# Reshaping a nanobody against a 3-hydroxyacyl-ACP dehydratase

An exposed β-strand edge poses a mixed chemical problem: its backbone offers hydrogen bonds, while the neighboring side chains can be both greasy and charged. This site, on a 3-hydroxyacyl-ACP dehydratase from Actinomycetes, set leucines and alanines beside acidic residues and loops. All structures and outcomes below came from computation, and no affinity was measured.

Target sequence: MTQVVHDPSAAPGRTEAVASFPVDAGDPVFPGHYPGYPVLPGVYLIEYADRAVRAQPALAAGGPPVRLAAVERCRFLAPVYPGDVVTIALTAEDTEAGLRCTAKAATGRGPAADITLSYRREQAG

Starting nanobody: QVKLEESGGGSVQAGGSLRLSCAASGHISSYKYMGWFRQVPGKEREGVARINTKYGYKWYADSVRDRFTISQDNAKNTVYLQMNSLKLEDTAIYYCTLAKSIIVILSGGGTVWGQGTQVTVSS

Numbering runs sequentially along each chain, with no antibody scheme. Every replacement was in the nanobody, and each mutant was compared with the template, the best design up to that point.

Initially, I102 in CDR3 paired its backbone with target A92 and packed against target L59 and E93. In CDR1, K32 formed a salt bridge with target E93, and Y33 hydrogen-bonded to target D94. In CDR2, Y55 and Y57 lay against the target's D94–E96 stretch, while R50 and W59 met target A58.

## S101→Y + S107→G

Predicted binding was greatly improved. Both CDR3 serines had only grazed the target. Y101 now lay across target T91, A92 and E93, while G107 brushed target E16. The pose shifted, and W59 gained a hydrogen bond to the backbone of target P57. The ring's broader coverage plausibly helped, though neither replacement was tested alone. This mutant became the template.

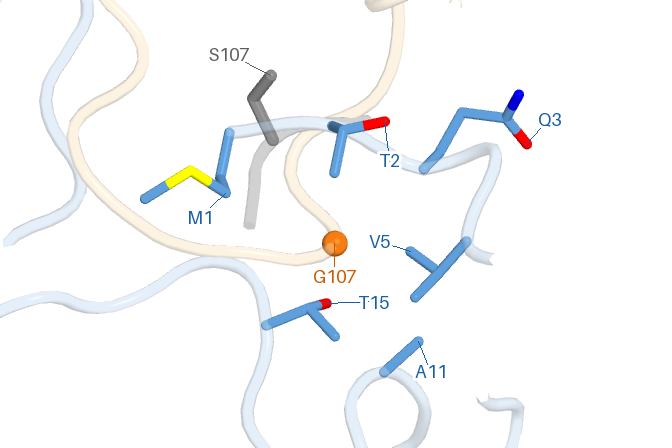
S107→G near target A11 and T15, with the old binder overlaid on the new pose, the old side chain gray, the new one orange and target residues blue. In every panel, a dashed line is a polar contact in that particular model; only those that persist from model to model count as bonds in the text.

## R50→L + G108→S

This mutant came out far behind in the prediction, with no reliable placement on the target. R50 in CDR2 had hydrogen-bonded to the backbone of target A58, which a leucine side chain cannot do. G108 in CDR3 had merely skimmed target E16, although glycine can also matter for loop shape.

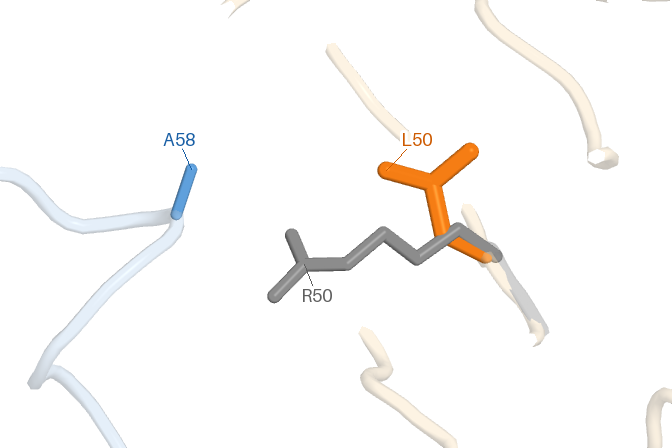
R50→L beside target A58, overlaid on the template's pose.

## Y55→F + Y101→K + I105→S

The combination was predicted to be beneficial. F55 kept the tyrosine's packing on target D94, T95 and E96, suggesting the hydroxyl was dispensable. K101 traded broad coverage for a salt bridge with target E93, a natural partner for lysine. S105 gave up firm contact with target V18, and in the shifted pose V104 moved from target Q56 to L90. All three replacements were carried forward.

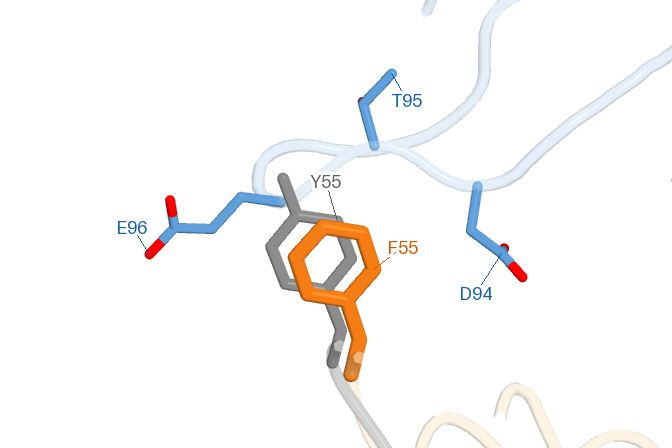
Y55→F with target D94, T95 and E96.

## Y31→F + Y57→R + W59→Q

Predicted binding was reduced. CDR1 position 31 had no lasting contact with either ring. R57 in CDR2 formed a salt bridge with target D94 and hydrogen bonds to the backbone of target T95, E96 and G98, but sat near the like-charged target R121. Q59 reached the backbone of target A61, while losing tryptophan's packing on target P57 and A58 and its bond to P57. That loss may have outweighed the new polar contacts.

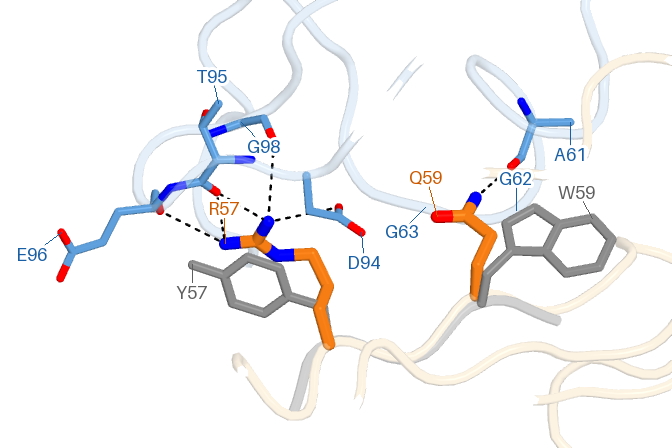
Y57→R + W59→Q with target A61, D94, T95, E96 and G98.

## Y33→S + S105→E + G108→L

A much weaker binder was expected, and the model found no dependable arrangement. Serine was probably too short to reproduce Y33's packing and hydrogen bonds at target D94. In CDR3, E105 put an acid where serine had brushed target E16, and L108 added bulk near target R14. Any of these could have contributed.

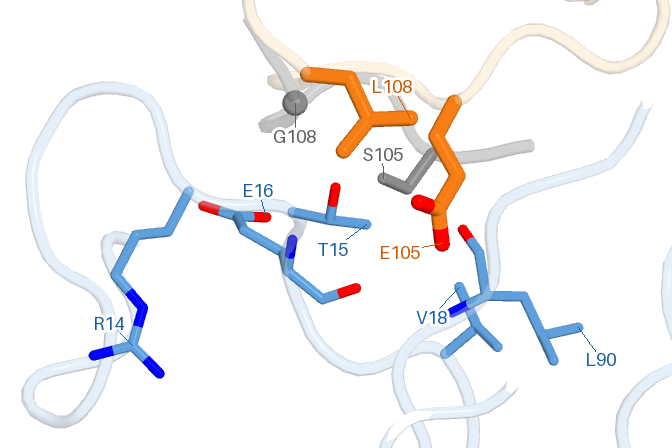
S105→E + G108→L near target R14, E16 and V18, overlaid on the template's pose.

## F55→L + Y57→R + K101→R

Predicted binding was essentially unchanged. R57 again bridged to target D94 and bonded to the adjacent backbone. L55, however, only grazed target D94 and T95, and R101 lost the salt bridge with target E93 despite keeping a positive charge. Gains and losses may have cancelled, and the template stayed.

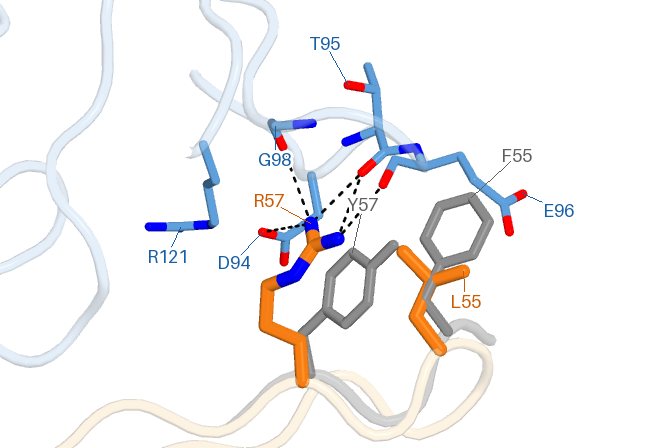
Y57→R + F55→L with target D94, T95, E96, G98 and R121.

## F55→L + V104→N + G107→S

These replacements were predicted to be strongly deleterious, and the nanobody docked differently. V104 in CDR3 had nestled against target L59 and L90, whereas polar N104 lay against target E16. L55 made only slight contact, and S107 none that persisted. Since L55 had also appeared in a neutral mutant, the loss of valine's hydrophobic fit was the likelier cause.

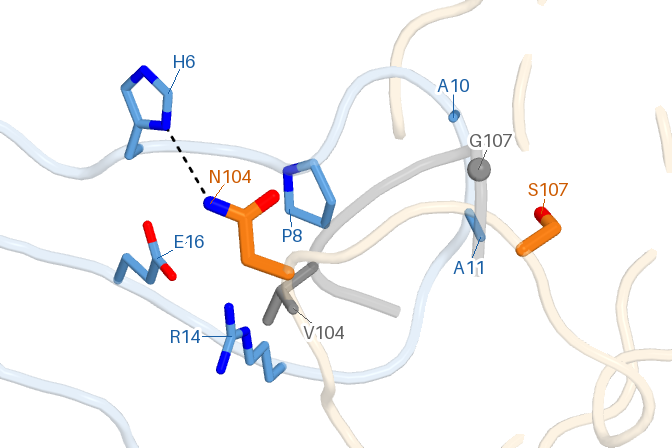
V104→N + G107→S near target P8, R14 and E16, with the old binder overlaid on the new pose.

## I102→V + V104→A

Predicted binding fell sharply. V102 kept the backbone bond to target A92 but no longer packed on E93. A104 still touched target L59 and L90 and added a backbone bond to L90. Yet the pose shifted, and despite new contacts elsewhere, K101 lost its salt bridge and Y57 its bond to target E96. The smaller side chains may have seated the loop differently.

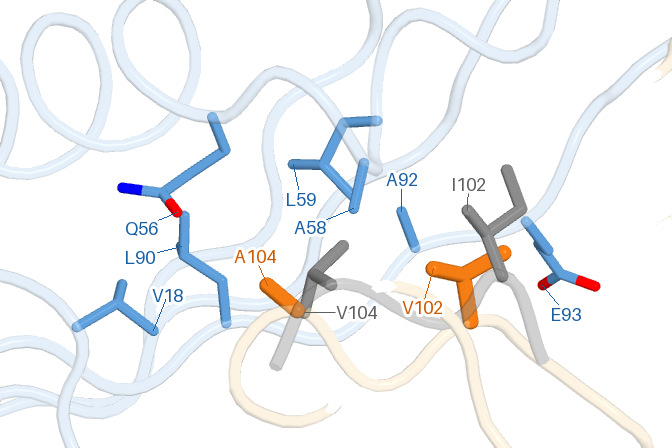
I102→V + V104→A with target L59, L90, A92 and E93.

## R50→S + W59→D + S105→D

The prediction put this mutant far behind and settled on no trustworthy pose. The CDR2 replacements removed both side chains that had gripped target P57 and A58. The aspartates also brought negative charge toward a largely acidic site, with position 105 close to target E16.

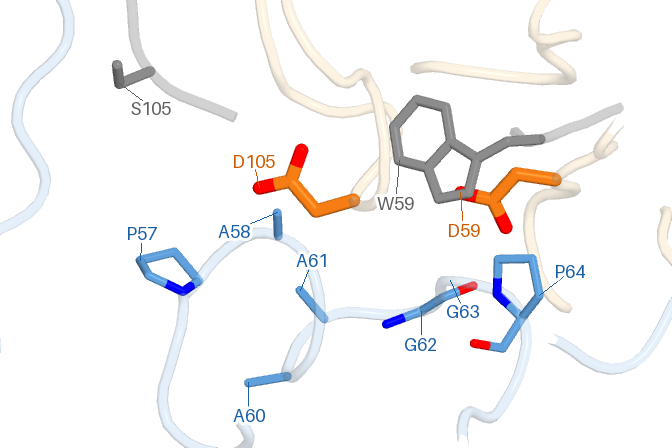
W59→D + S105→D with target P57, A58, A60 and A61.

## Y33→R + R50→Y + G108→S

This mutant was expected to bind far more weakly, with no convincing complex modelled. The tyrosine bonded to target D94 and the arginine bonded to target A58 were both gone, along with glycine's flexibility at 108. Exchanging the two residue types preserved overall charge but presumably not the geometry of those bonds.

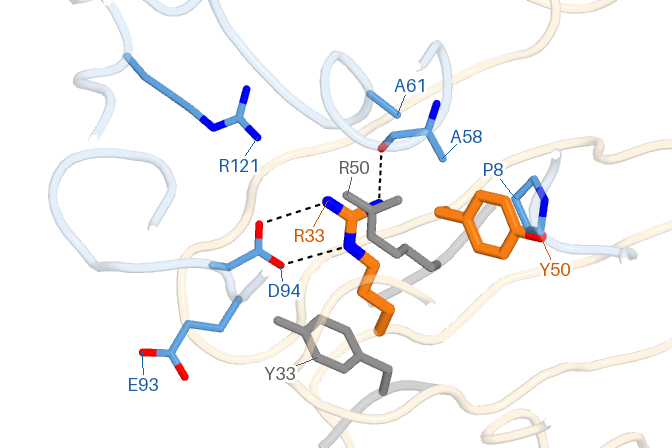
Y33→R + R50→Y with target A58, E93 and D94.

## I102→M + S105→R

The pair was predicted to be highly deleterious. M102 retained isoleucine's contacts, while R105 left target E16 and V18 for H6. As the pose shifted, K54 gained a salt bridge with target E96, but K101 lost its own with E93, and Y57 and W59 lost their bonds to the target backbone. The cost seemed to lie in this wider rearrangement.

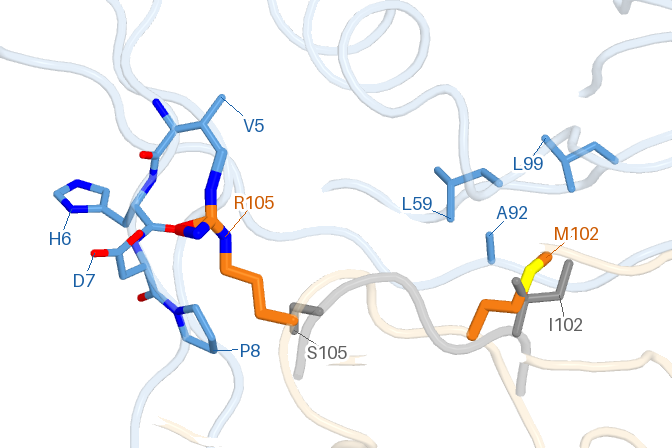
I102→M + S105→R with target H6, L59 and A92.

## Y57→R + G107→Y + G108→R

This mutant came out ahead in the prediction. R57 made its familiar contacts around target D94. Where the CDR3 glycines had hardly engaged, Y107 packed on target P8, A11 and R14, and R108 lay on target T91 and formed a salt bridge with E16.

The pose shifted, costing N52 a hydrogen bond to target D94 but recruiting the framework: E44 paired with target R14, and R45 bonded to the backbone of target H6 and packed on P8. This wider footprint probably helped, and the mutant became the template.

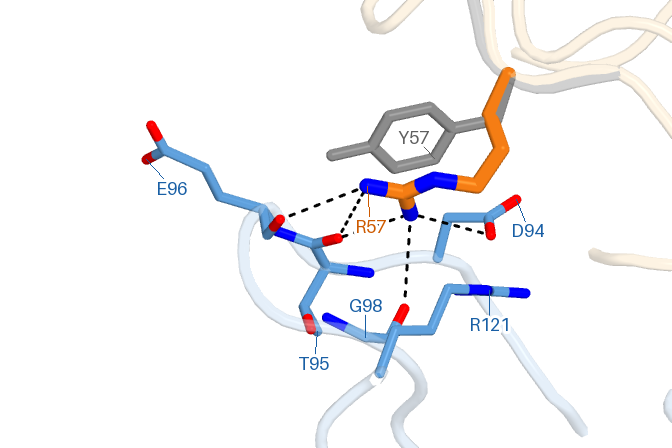
Y57→R with target D94, T95, E96, G98 and R121, the old binder overlaid on the new pose.

## L106→P + Y107→S

A weaker binder was predicted. L106 in CDR3 had packed on target P8 and paired its backbone with S9. Proline, which lacks a backbone NH, kept neither contact. S107 hydrogen-bonded to target E16, but the ring's packing and the new framework contacts disappeared.

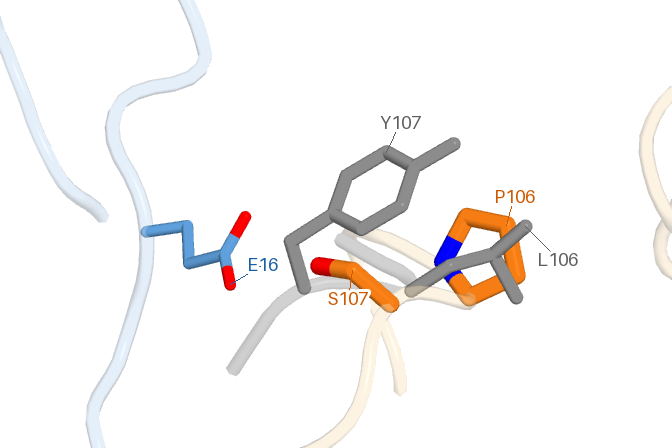
Y107→S + L106→P near target E16, with the old binder overlaid on the new pose.

## K101→I + Y107→K

Predicted binding declined. I101 packed on target T91 but could not form a salt bridge with E93. K107 only skimmed target T15 and E16, leaving the surface the ring had covered. The E44 and R45 contacts were again lost.

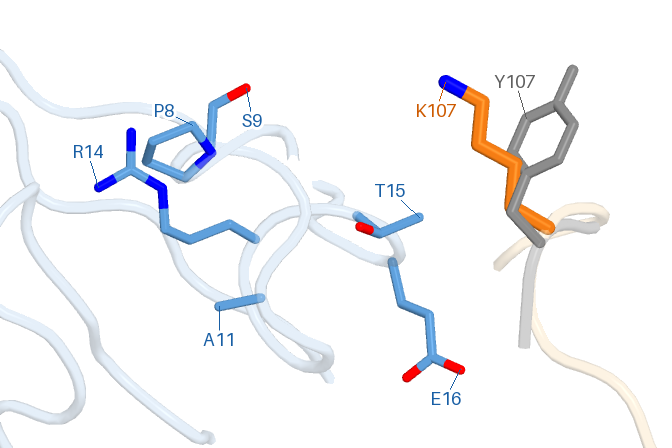
Y107→K with target P8, A11, R14 and E16.

## Y107→S + G109→I

The mutant fell behind in the prediction. CDR3 position 109 went from brushing target S9 to packing on G13, but S107 made only glancing contacts. The framework contacts vanished once more, suggesting that Y107 helped hold the orientation they required.

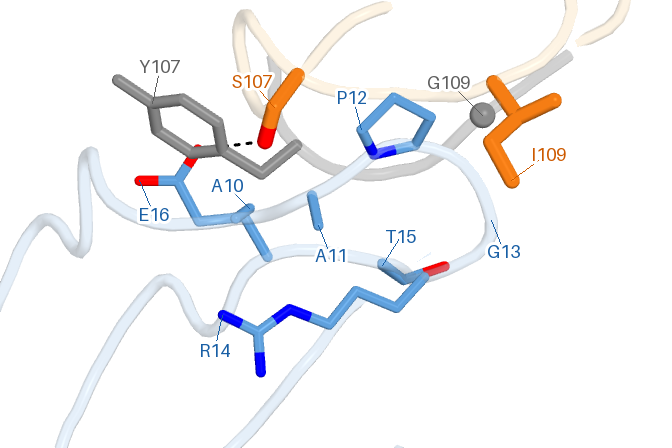
Y107→S + G109→I with target A10, G13, R14 and E16.

## R50→E + Y107→S + R108→K

Predicted binding was greatly reduced. E50 could not donate a hydrogen bond to target A58, S107 scarcely reached the target, and K108 lost arginine's salt bridge with target E16. In the shifted pose, E44 and R45 lost their polar contacts and R57 its bond to target T95. Contacts gained elsewhere apparently did not compensate.

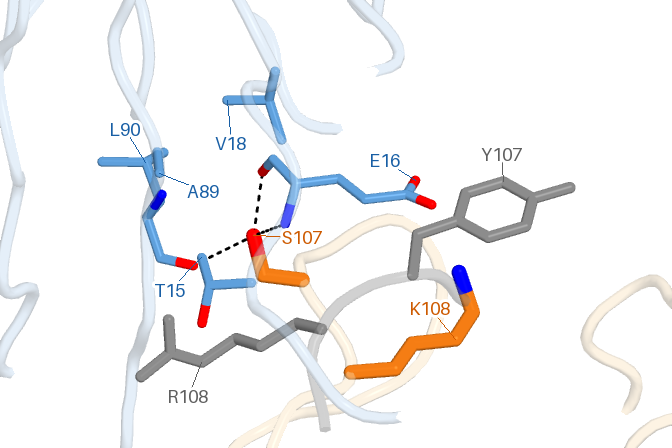
Y107→S + R108→K near target T15, E16 and L90, with the old binder overlaid on the new pose.

## The resulting design

The best design was the template produced by Y57→R + G107→Y + G108→R. Relative to the start, it carried Y55→F + Y57→R + S101→K + I105→S + S107→Y + G108→R. Its interface was modelled with confidence, and it was expected to be a much stronger binder.

Final nanobody: QVKLEESGGGSVQAGGSLRLSCAASGHISSYKYMGWFRQVPGKEREGVARINTKFGRKWYADSVRDRFTISQDNAKNTVYLQMNSLKLEDTAIYYCTLAKKIIVSLYRGGTVWGQGTQVTVSS

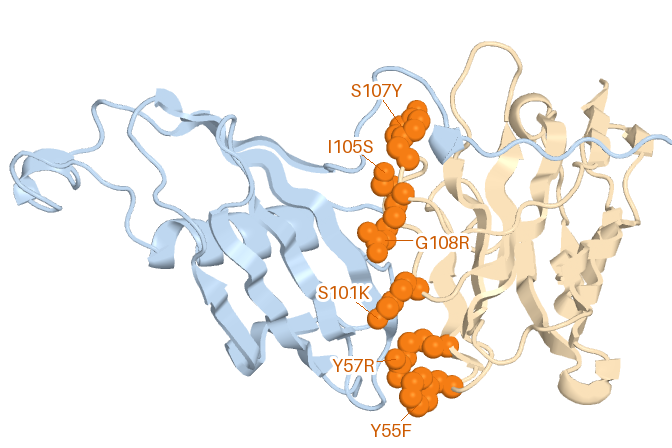
The whole final complex, with the target pale blue, the nanobody pale orange and side chains that differ from the start as orange spheres.

## What this target wants from a binder

The predictions favored a hydrophobic CDR3 core, with I102 pairing along target A92 and V104 against target L59 and L90. Around it they favored positive side chains facing target acids: K101 at E93, R108 at E16 and R57 at D94, although R57 appeared in mutants with mixed outcomes. Aromatic rings suited the flanks, with Y33 and F55 by target D94, W59 on target P57 and A58, and Y107 beside L106 on target P8. Every mutant that replaced R50, the hydrogen-bond donor to target A58, fared far worse.

The predictions disfavored shrinking the core or making it polar, removing those rings, and placing a charge at 105, where small, neutral serine served. Arginine and lysine did not make interchangeable contacts at 101 or 108. Because replacements always came in groups, each positional preference remains an inference.